# Side-chain swaps in a nanobody against a probable dihydroneopterin aldolase

A lone cysteine, set in a loop beside a helical surface, marked the site on the probable dihydroneopterin aldolase of Chlamydia muridarum. Every structure and binding outcome here came from computation, not experiment.

Target: MYRLDVTNFRVWVSIGVSEQERYHKQPILVSVSLVFREEPKVCSTDEISDGICYAALVSLIEQTAANHPCALLERLAKVLLEKLEESLAQFVCKIDLRVSKERPPIPNLLSPVSFSISKEVP

Starting nanobody: QWQLVESGGGLVQAGGSLRLSCTASGFTFSIYNMGWYRQTAGNEREWVAFITPGGITNYADSVKGRFTISRDNAKNTVYLQMNSLKPEDTAVYYCAAAITVGGLTNPRYYKYWGQGTPVTVSS

Predicted starting complex, target first:
């Protein structure tokens, strides 16, 4: 099995149920795990043309999130997954996505609140 | 309907400079990778440069240090600044757009293409 993980990439998004919460962008952590259909050519060739461009991947995540103000983590995750699938369908057979609200407005909650999706890519 | 329109091509003497522009419409430019390709008669398109939505750039070895790709997401425009031009840079230059994050130096993964702008570099 060949897997690429991008863990806790921070994006600044307008998200929240209330207008006050959406007024200032807040940090959301995005984690993606990609299972490849086969051994990536870059494993043998070390050629940039044969692999996933990490800069392009995180740019897609960041710009997609910035373009989609929303109320709920679940909606943001769905939108991100759709773009990731469109971008990666030729290379991967599975996408695991997690989005975390880094600073939930809940007293004494010390950890991010997260939503995760796992999808097989046909 | 999507569109990519290149401009800025022309005739220039060796050692000169040109700036190409490509303006996009009909898709969400800010999430696409943008690339420049060039083609001479009888040959396949050659990758020149790409730029990610976030502004990270990559260049073919033949143009490193001479060409600079940039983008302005507010204007839906990608640029190619070509300095120190050589006769071997003579080609039709195409801009292209890809949502994929793999294979960005391979023209088959670019979904949208401009019509091309010719560049001629005389010796």
């Amino acid at each position: 099995m060949y897997r690429l993980d991008v863990t806790n990439f921070r994006v600044w998004v307008s998200i929240g149920v209330s207008e006050q919460e959406r007024y200032h962008k807040q940090p959301i952590l995005v984690s993606v795990s990609l299972v490849f259909r086969e051994e990536p050519k870059v494993c043998s060739t070390d050629e940039i043309s044969d692999g996933i461009c990490y800069a392009a991947l995180v740019s897609l995540i960041e710009q997609t999130a910035a373009n989609h103000p929303c109320a709920l983590l679940e909606r943001l995750a769905k939108v991100l997954l759709e773009k990731l699938e469109e971008s990666l369908a030729q290379f991967v057979c599975k996408i695991d996505l997690r989005v975390s609200k880094e600073r939930p407005p809940i007293p004494n909650l010390l950890s991010p609140v997260s939503f995760s999706i796992s999808k097989e890519v046909p | 309907q999507w569109q990519l329109v290149e401009s800025g091509g022309g005739l220039v003497q060796a050692g000169g400079s040109l700036r190409l522009s490509c303006t996009a419409s009909g898709f969400t430019f800010s999430i696409y990778n943008m690339g420049w390709y060039r083609q001479t008669a009888g040959n396949e398109r050659e990758w020149v440069a790409f730029i990610t939505p976030g502004g990270i750039t990559n260049y073919a070895d033949s143009v490193k240090g001479r060409f600079t790709i940039s983008r302005d997401n507010a204007k839906n425009t990608v640029y190619l600044q070509m300095n120190s031009l050589k006769p071997e840079d003579t080609a039709v230059y195409y801009c292209a757009a890809a949502i994929t994050v793999g294979g960005l130096t391979n023209p088959r993964y670019y979904k949208y293409w401009g019509q091309g702008t010719p560049v001629t570099v005389s010796s």

Residues were numbered sequentially along each chain, not by an antibody scheme. Initially, the binder's CDR1 met target Gln63, Asn67 and Lys83, CDR2 lay against target Ala55 and Ser59, and CDR3 made a backbone hydrogen bond to the cysteine, Cys53. Each round altered the best design so far.

## Round 1: tyrosine in place of Gly103

This CDR3 swap ranked lower and was dropped. Glycine had only grazed the target, whereas tyrosine contacted target Lys41, Ser49, Asp50 and Phe91 and hydrogen-bonded to the Asp50 backbone. However, binder Tyr109 lost contact with Phe91, which may have offset those gains.

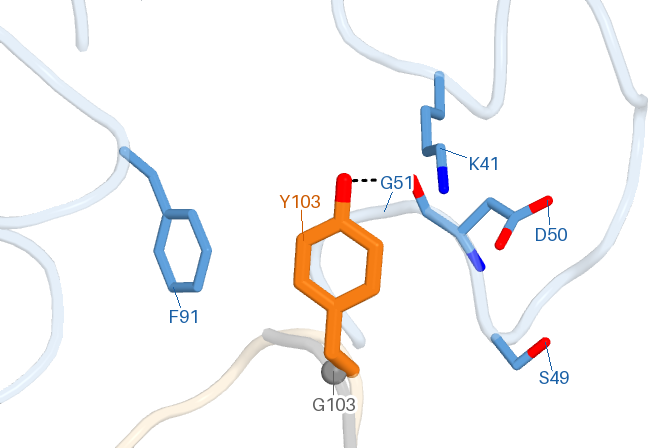
Tyrosine (orange) in place of Gly103 (gray), with target Lys41, Asp50 and Phe91 in blue. Dashes in these pictures mark polar contacts in a single prediction; the text counts only contacts that most of the models share.

## Round 2: threonine in place of Gly54 and Ile99, methionine in place of Val101

The result was a far poorer predicted binder, with no reliable placement on the target. Binder Val101 had nestled among target Ile52, Ala56, Leu57 and Leu88. Methionine may have been too long there, though either threonine could also have been responsible.

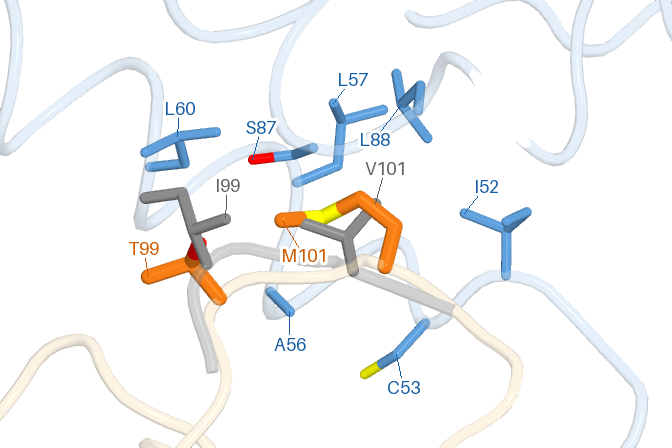
Methionine in place of Val101 and threonine in place of Ile99, with target Ile52, Leu57 and Leu88.

## Round 3: glutamine in place of Ile99, phenylalanine in place of Tyr109

Together these CDR3 swaps were predicted to weaken binding. Phenylalanine kept the contacts with target Gln90 and Phe91, while glutamine traded packing against target Glu86 for a hydrogen bond. That bond may not have repaid the lost nonpolar contact.

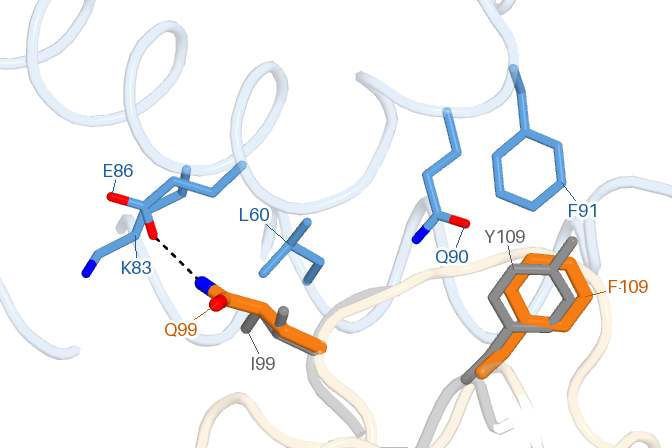
Glutamine in place of Ile99 and phenylalanine in place of Tyr109, with target Glu86, Gln90 and Phe91.

## Round 4: glutamate in place of Ile31, leucine in place of Ile99, tyrosine in place of Gly103

This combination ranked higher and became the best design so far. In CDR1, isoleucine had simply rested against target Gln63 and Lys83. Glutamate kept the Gln63 contact, formed a salt bridge with Lys83 and hydrogen-bonded to target Asn67. Binder Leu99 reached Lys83 as well as Glu86, and binder Tyr103 bonded to the target backbone at Asp50 and Gly51.

Since tyrosine alone had ranked lower, the charge pairing was a plausible, though unisolated, source of the gain.

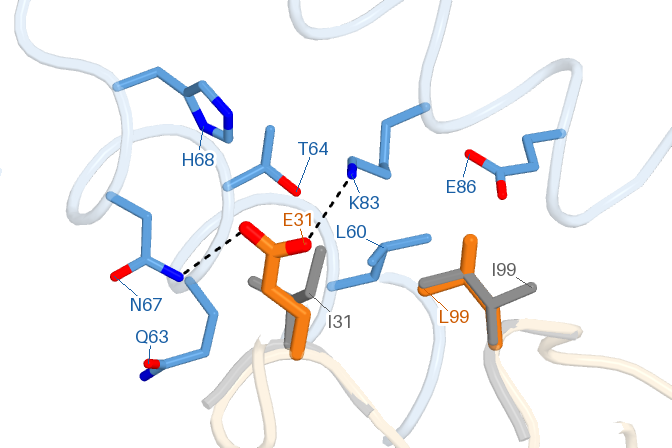
Glutamate in place of Ile31 and leucine in place of Ile99, with target Asn67, Lys83 and Glu86.

## Round 5: serine in place of Glu31, tyrosine in place of Thr52, threonine in place of Tyr103

These swaps were predicted to be strongly deleterious, and the modelled complex was too uncertain to read. Serine could not supply the salt bridge, and tyrosine may have been too bulky where CDR2 met target Ala55 and Ala56.

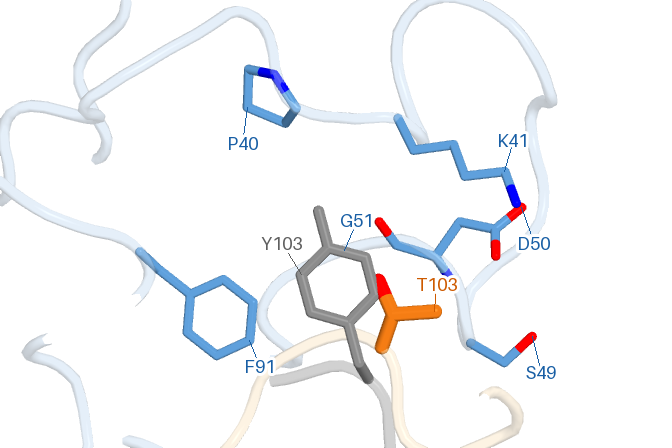
Threonine in place of Tyr103, with target Asp50, Gly51 and Phe91.

## Round 6: histidine in place of Gly54, isoleucine in place of Tyr103

The pair ranked far lower. No dependable binding geometry emerged, so contacts could not explain why. CDR2 may have needed glycine's backbone freedom, or branched isoleucine may have fitted poorly beside target Asp50 and Gly51.

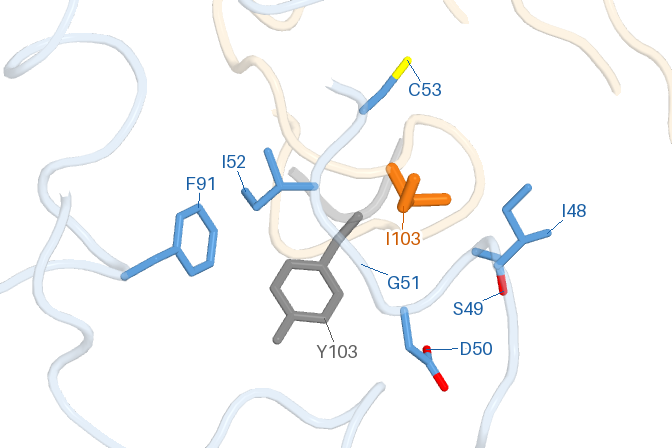
Isoleucine in place of Tyr103, with target Asp50, Gly51 and Phe91.

## Round 7: isoleucine in place of Gly102, serine in place of Thr105

A far better predicted binder resulted, and both CDR3 swaps were carried forward. Glycine had scarcely reached the target, but isoleucine packed against target Gly51, Ile52, Leu88 and Phe91. Serine hydrogen-bonded to target Ser49, which threonine had only touched, and binder Tyr103 gained packing and a hydrogen bond with target Lys41. Covering the hydrophobic patch probably helped, although neither swap was tried alone.

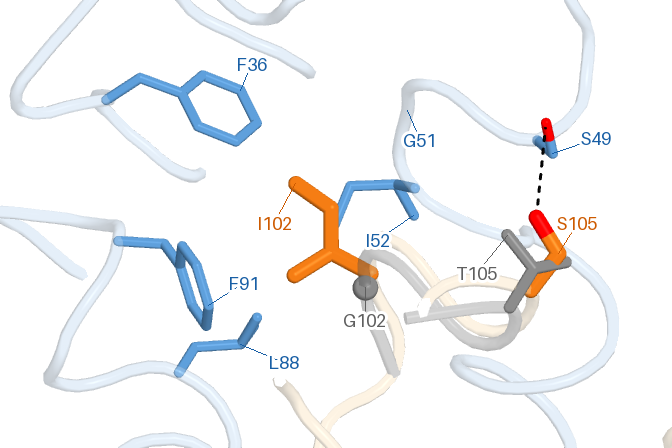
Isoleucine in place of Gly102 and serine in place of Thr105, with target Ser49, Ile52, Leu88 and Phe91.

## Round 8: serine in place of Glu31, valine in place of Ile56, tryptophan in place of Val101

This set was predicted to weaken binding sharply, leaving the nanobody's position unresolved. Tryptophan may have overfilled the space beside target Leu57 and Leu88, and serine again removed the charge facing target Lys83.

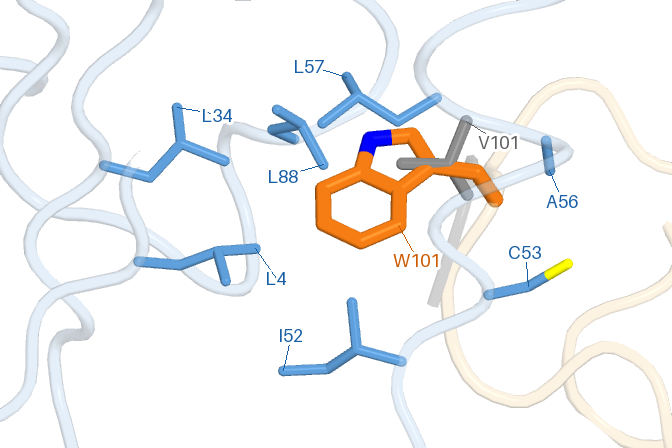
Tryptophan in place of Val101, with target Cys53, Ala56, Leu57 and Leu88.

## Round 9: serine in place of Ile56

Predicted to be beneficial, this CDR2 swap was kept. Isoleucine had leaned on target Ala55, while serine hardly reached it, so contacts did not explain the gain. A small polar group may have suited this edge of the interface.

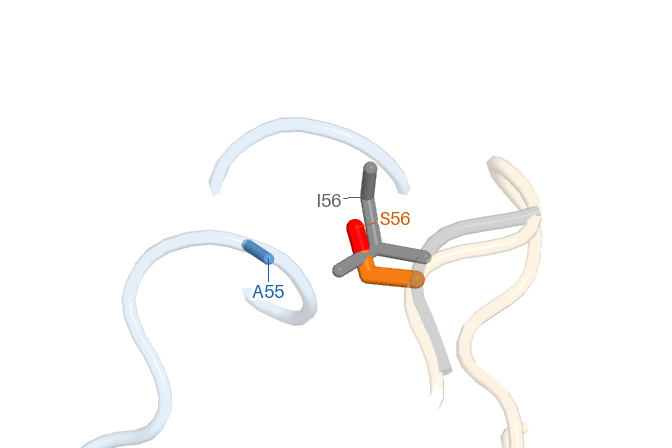
Serine in place of Ile56, with target Ala55.

## Round 10: methionine in place of Thr52 and Ile102, isoleucine in place of Val101

The design ranked far lower. Binder Ile101 retained valine's partners, Met52 additionally reached target Cys53, and Met102 reached target Phe36. Meanwhile, binder Phe50 lost Cys53 and binder Tyr103 lost its packing against target Gly51. The longer side chains may have gained reach at their neighbours' expense.

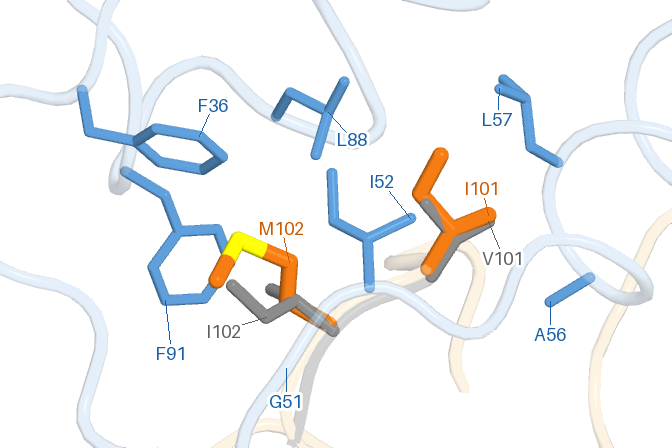
Isoleucine in place of Val101 and methionine in place of Ile102, with target Phe36, Ile52 and Leu88.

## Round 11: lysine in place of Leu99

This single CDR3 swap made a much poorer predicted binder. Leucine had packed against target Lys83, Glu86 and Ser87. Lysine kept the Glu86 contact and the backbone hydrogen bond to Ser87, but brought a positive charge close to Lys83, making repulsion a likely cause.

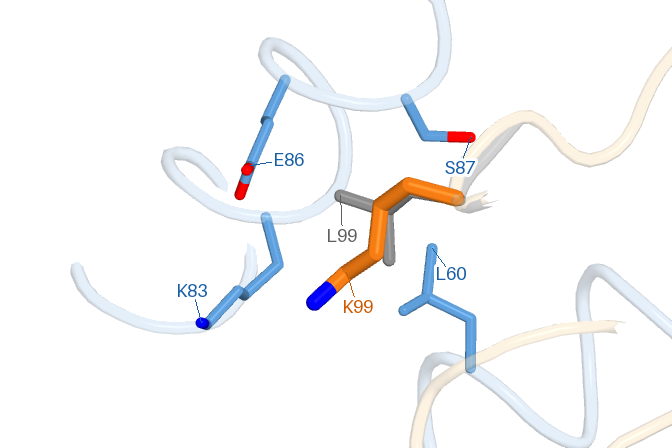
Lysine in place of Leu99, with target Lys83, Glu86 and Ser87.

## Round 12: isoleucine in place of Glu31, phenylalanine in place of Ile102, arginine in place of Tyr103

The predicted effect was strongly deleterious. Isoleucine gave up the polar bonds to target Asn67 and Lys83, and phenylalanine failed to reach target Leu88. Arginine formed a salt bridge with target Asp50 but sat near the like-charged target Lys41. Any of these could have contributed.

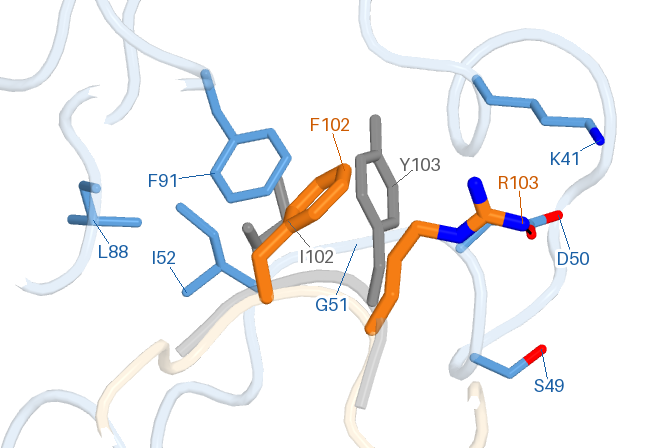
Arginine in place of Tyr103 and phenylalanine in place of Ile102, with target Lys41, Asp50 and Leu88.

## Round 13: isoleucine in place of Glu31 and Thr52, glycine in place of Tyr103

These swaps ranked far below the best design so far. The salt bridge to target Lys83 disappeared, as did tyrosine's contacts with target Lys41, Asp50, Gly51 and Phe91. Binder Ile52 kept threonine's partners, but binder Phe50 lost target Cys53. The losses probably added up.

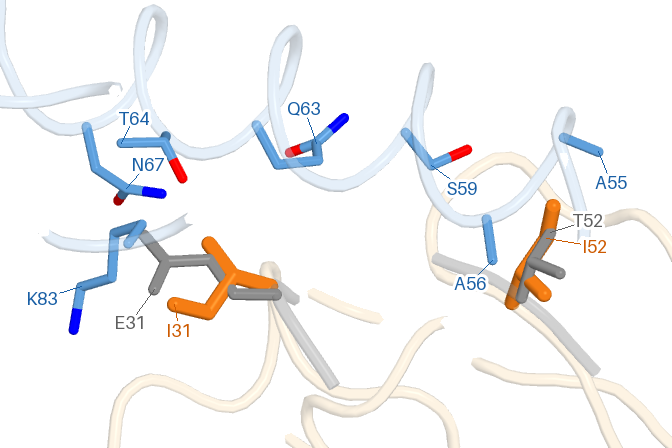
Isoleucine in place of Glu31 and Thr52, with target Ala55, Ala56, Asn67 and Lys83.

## Round 14: isoleucine in place of Leu99, threonine in place of Ser105

Restoring these two starting residues was predicted to be roughly neutral, and they were not adopted. Isoleucine lost packing against target Lys83 and Ser87, and threonine touched target Ser49 without the hydrogen bond. This tolerance suggested that the gain in round 7 owed more to binder Ile102 than to Ser105.

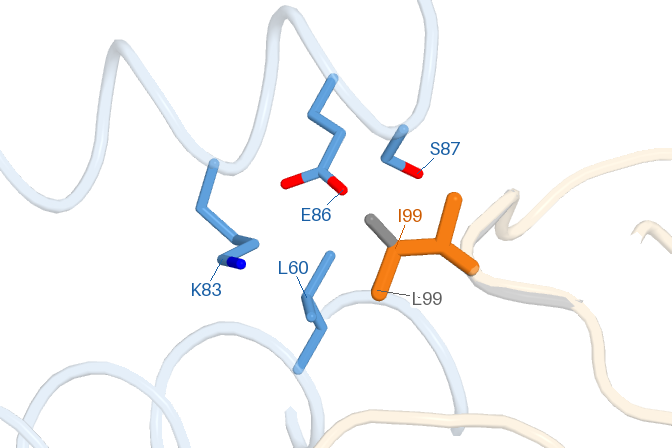
Isoleucine in place of Leu99, with target Lys83, Glu86 and Ser87.

## The swaps carried forward

The design from round 9 was the best overall, a far better predicted binder than the start, with a confidently modelled interface. It carried Glu31, Ser56, Leu99, Ile102, Tyr103 and Ser105.

Final nanobody: QWQLVESGGGLVQAGGSLRLSCTASGFTFSEYNMGWYRQTAGNEREWVAFITPGGSTNYADSVKGRFTISRDNAKNTVYLQMNSLKPEDTAVYYCAAALTVIYLSNPRYYKYWGQGTPVTVSS

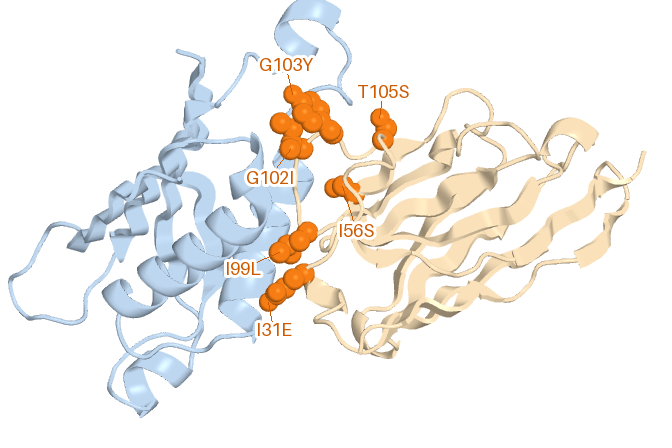
The final complex, with the target pale blue, the binder pale orange and the changed side chains as orange spheres.

## What the target wanted

The predictions favored a compact hydrophobic centre in CDR3: Val101 against target Ala56, Leu57, Leu60 and Leu88, its backbone bonded to Cys53, and Ile102 against target Ile52, Leu88 and Phe91. Around it, they favored glutamate at binder position 31 facing target Lys83, leucine or isoleucine at 99, serine at 56, and serine or threonine at 105. Binder Tyr103 belonged to the best combination but ranked lower alone.

The clearest thing to avoid was positive charge at binder position 99. Larger residues at binder positions 52, 54 and 101, and loss of Glu31, also appeared only in much poorer predicted binders, though always alongside other swaps.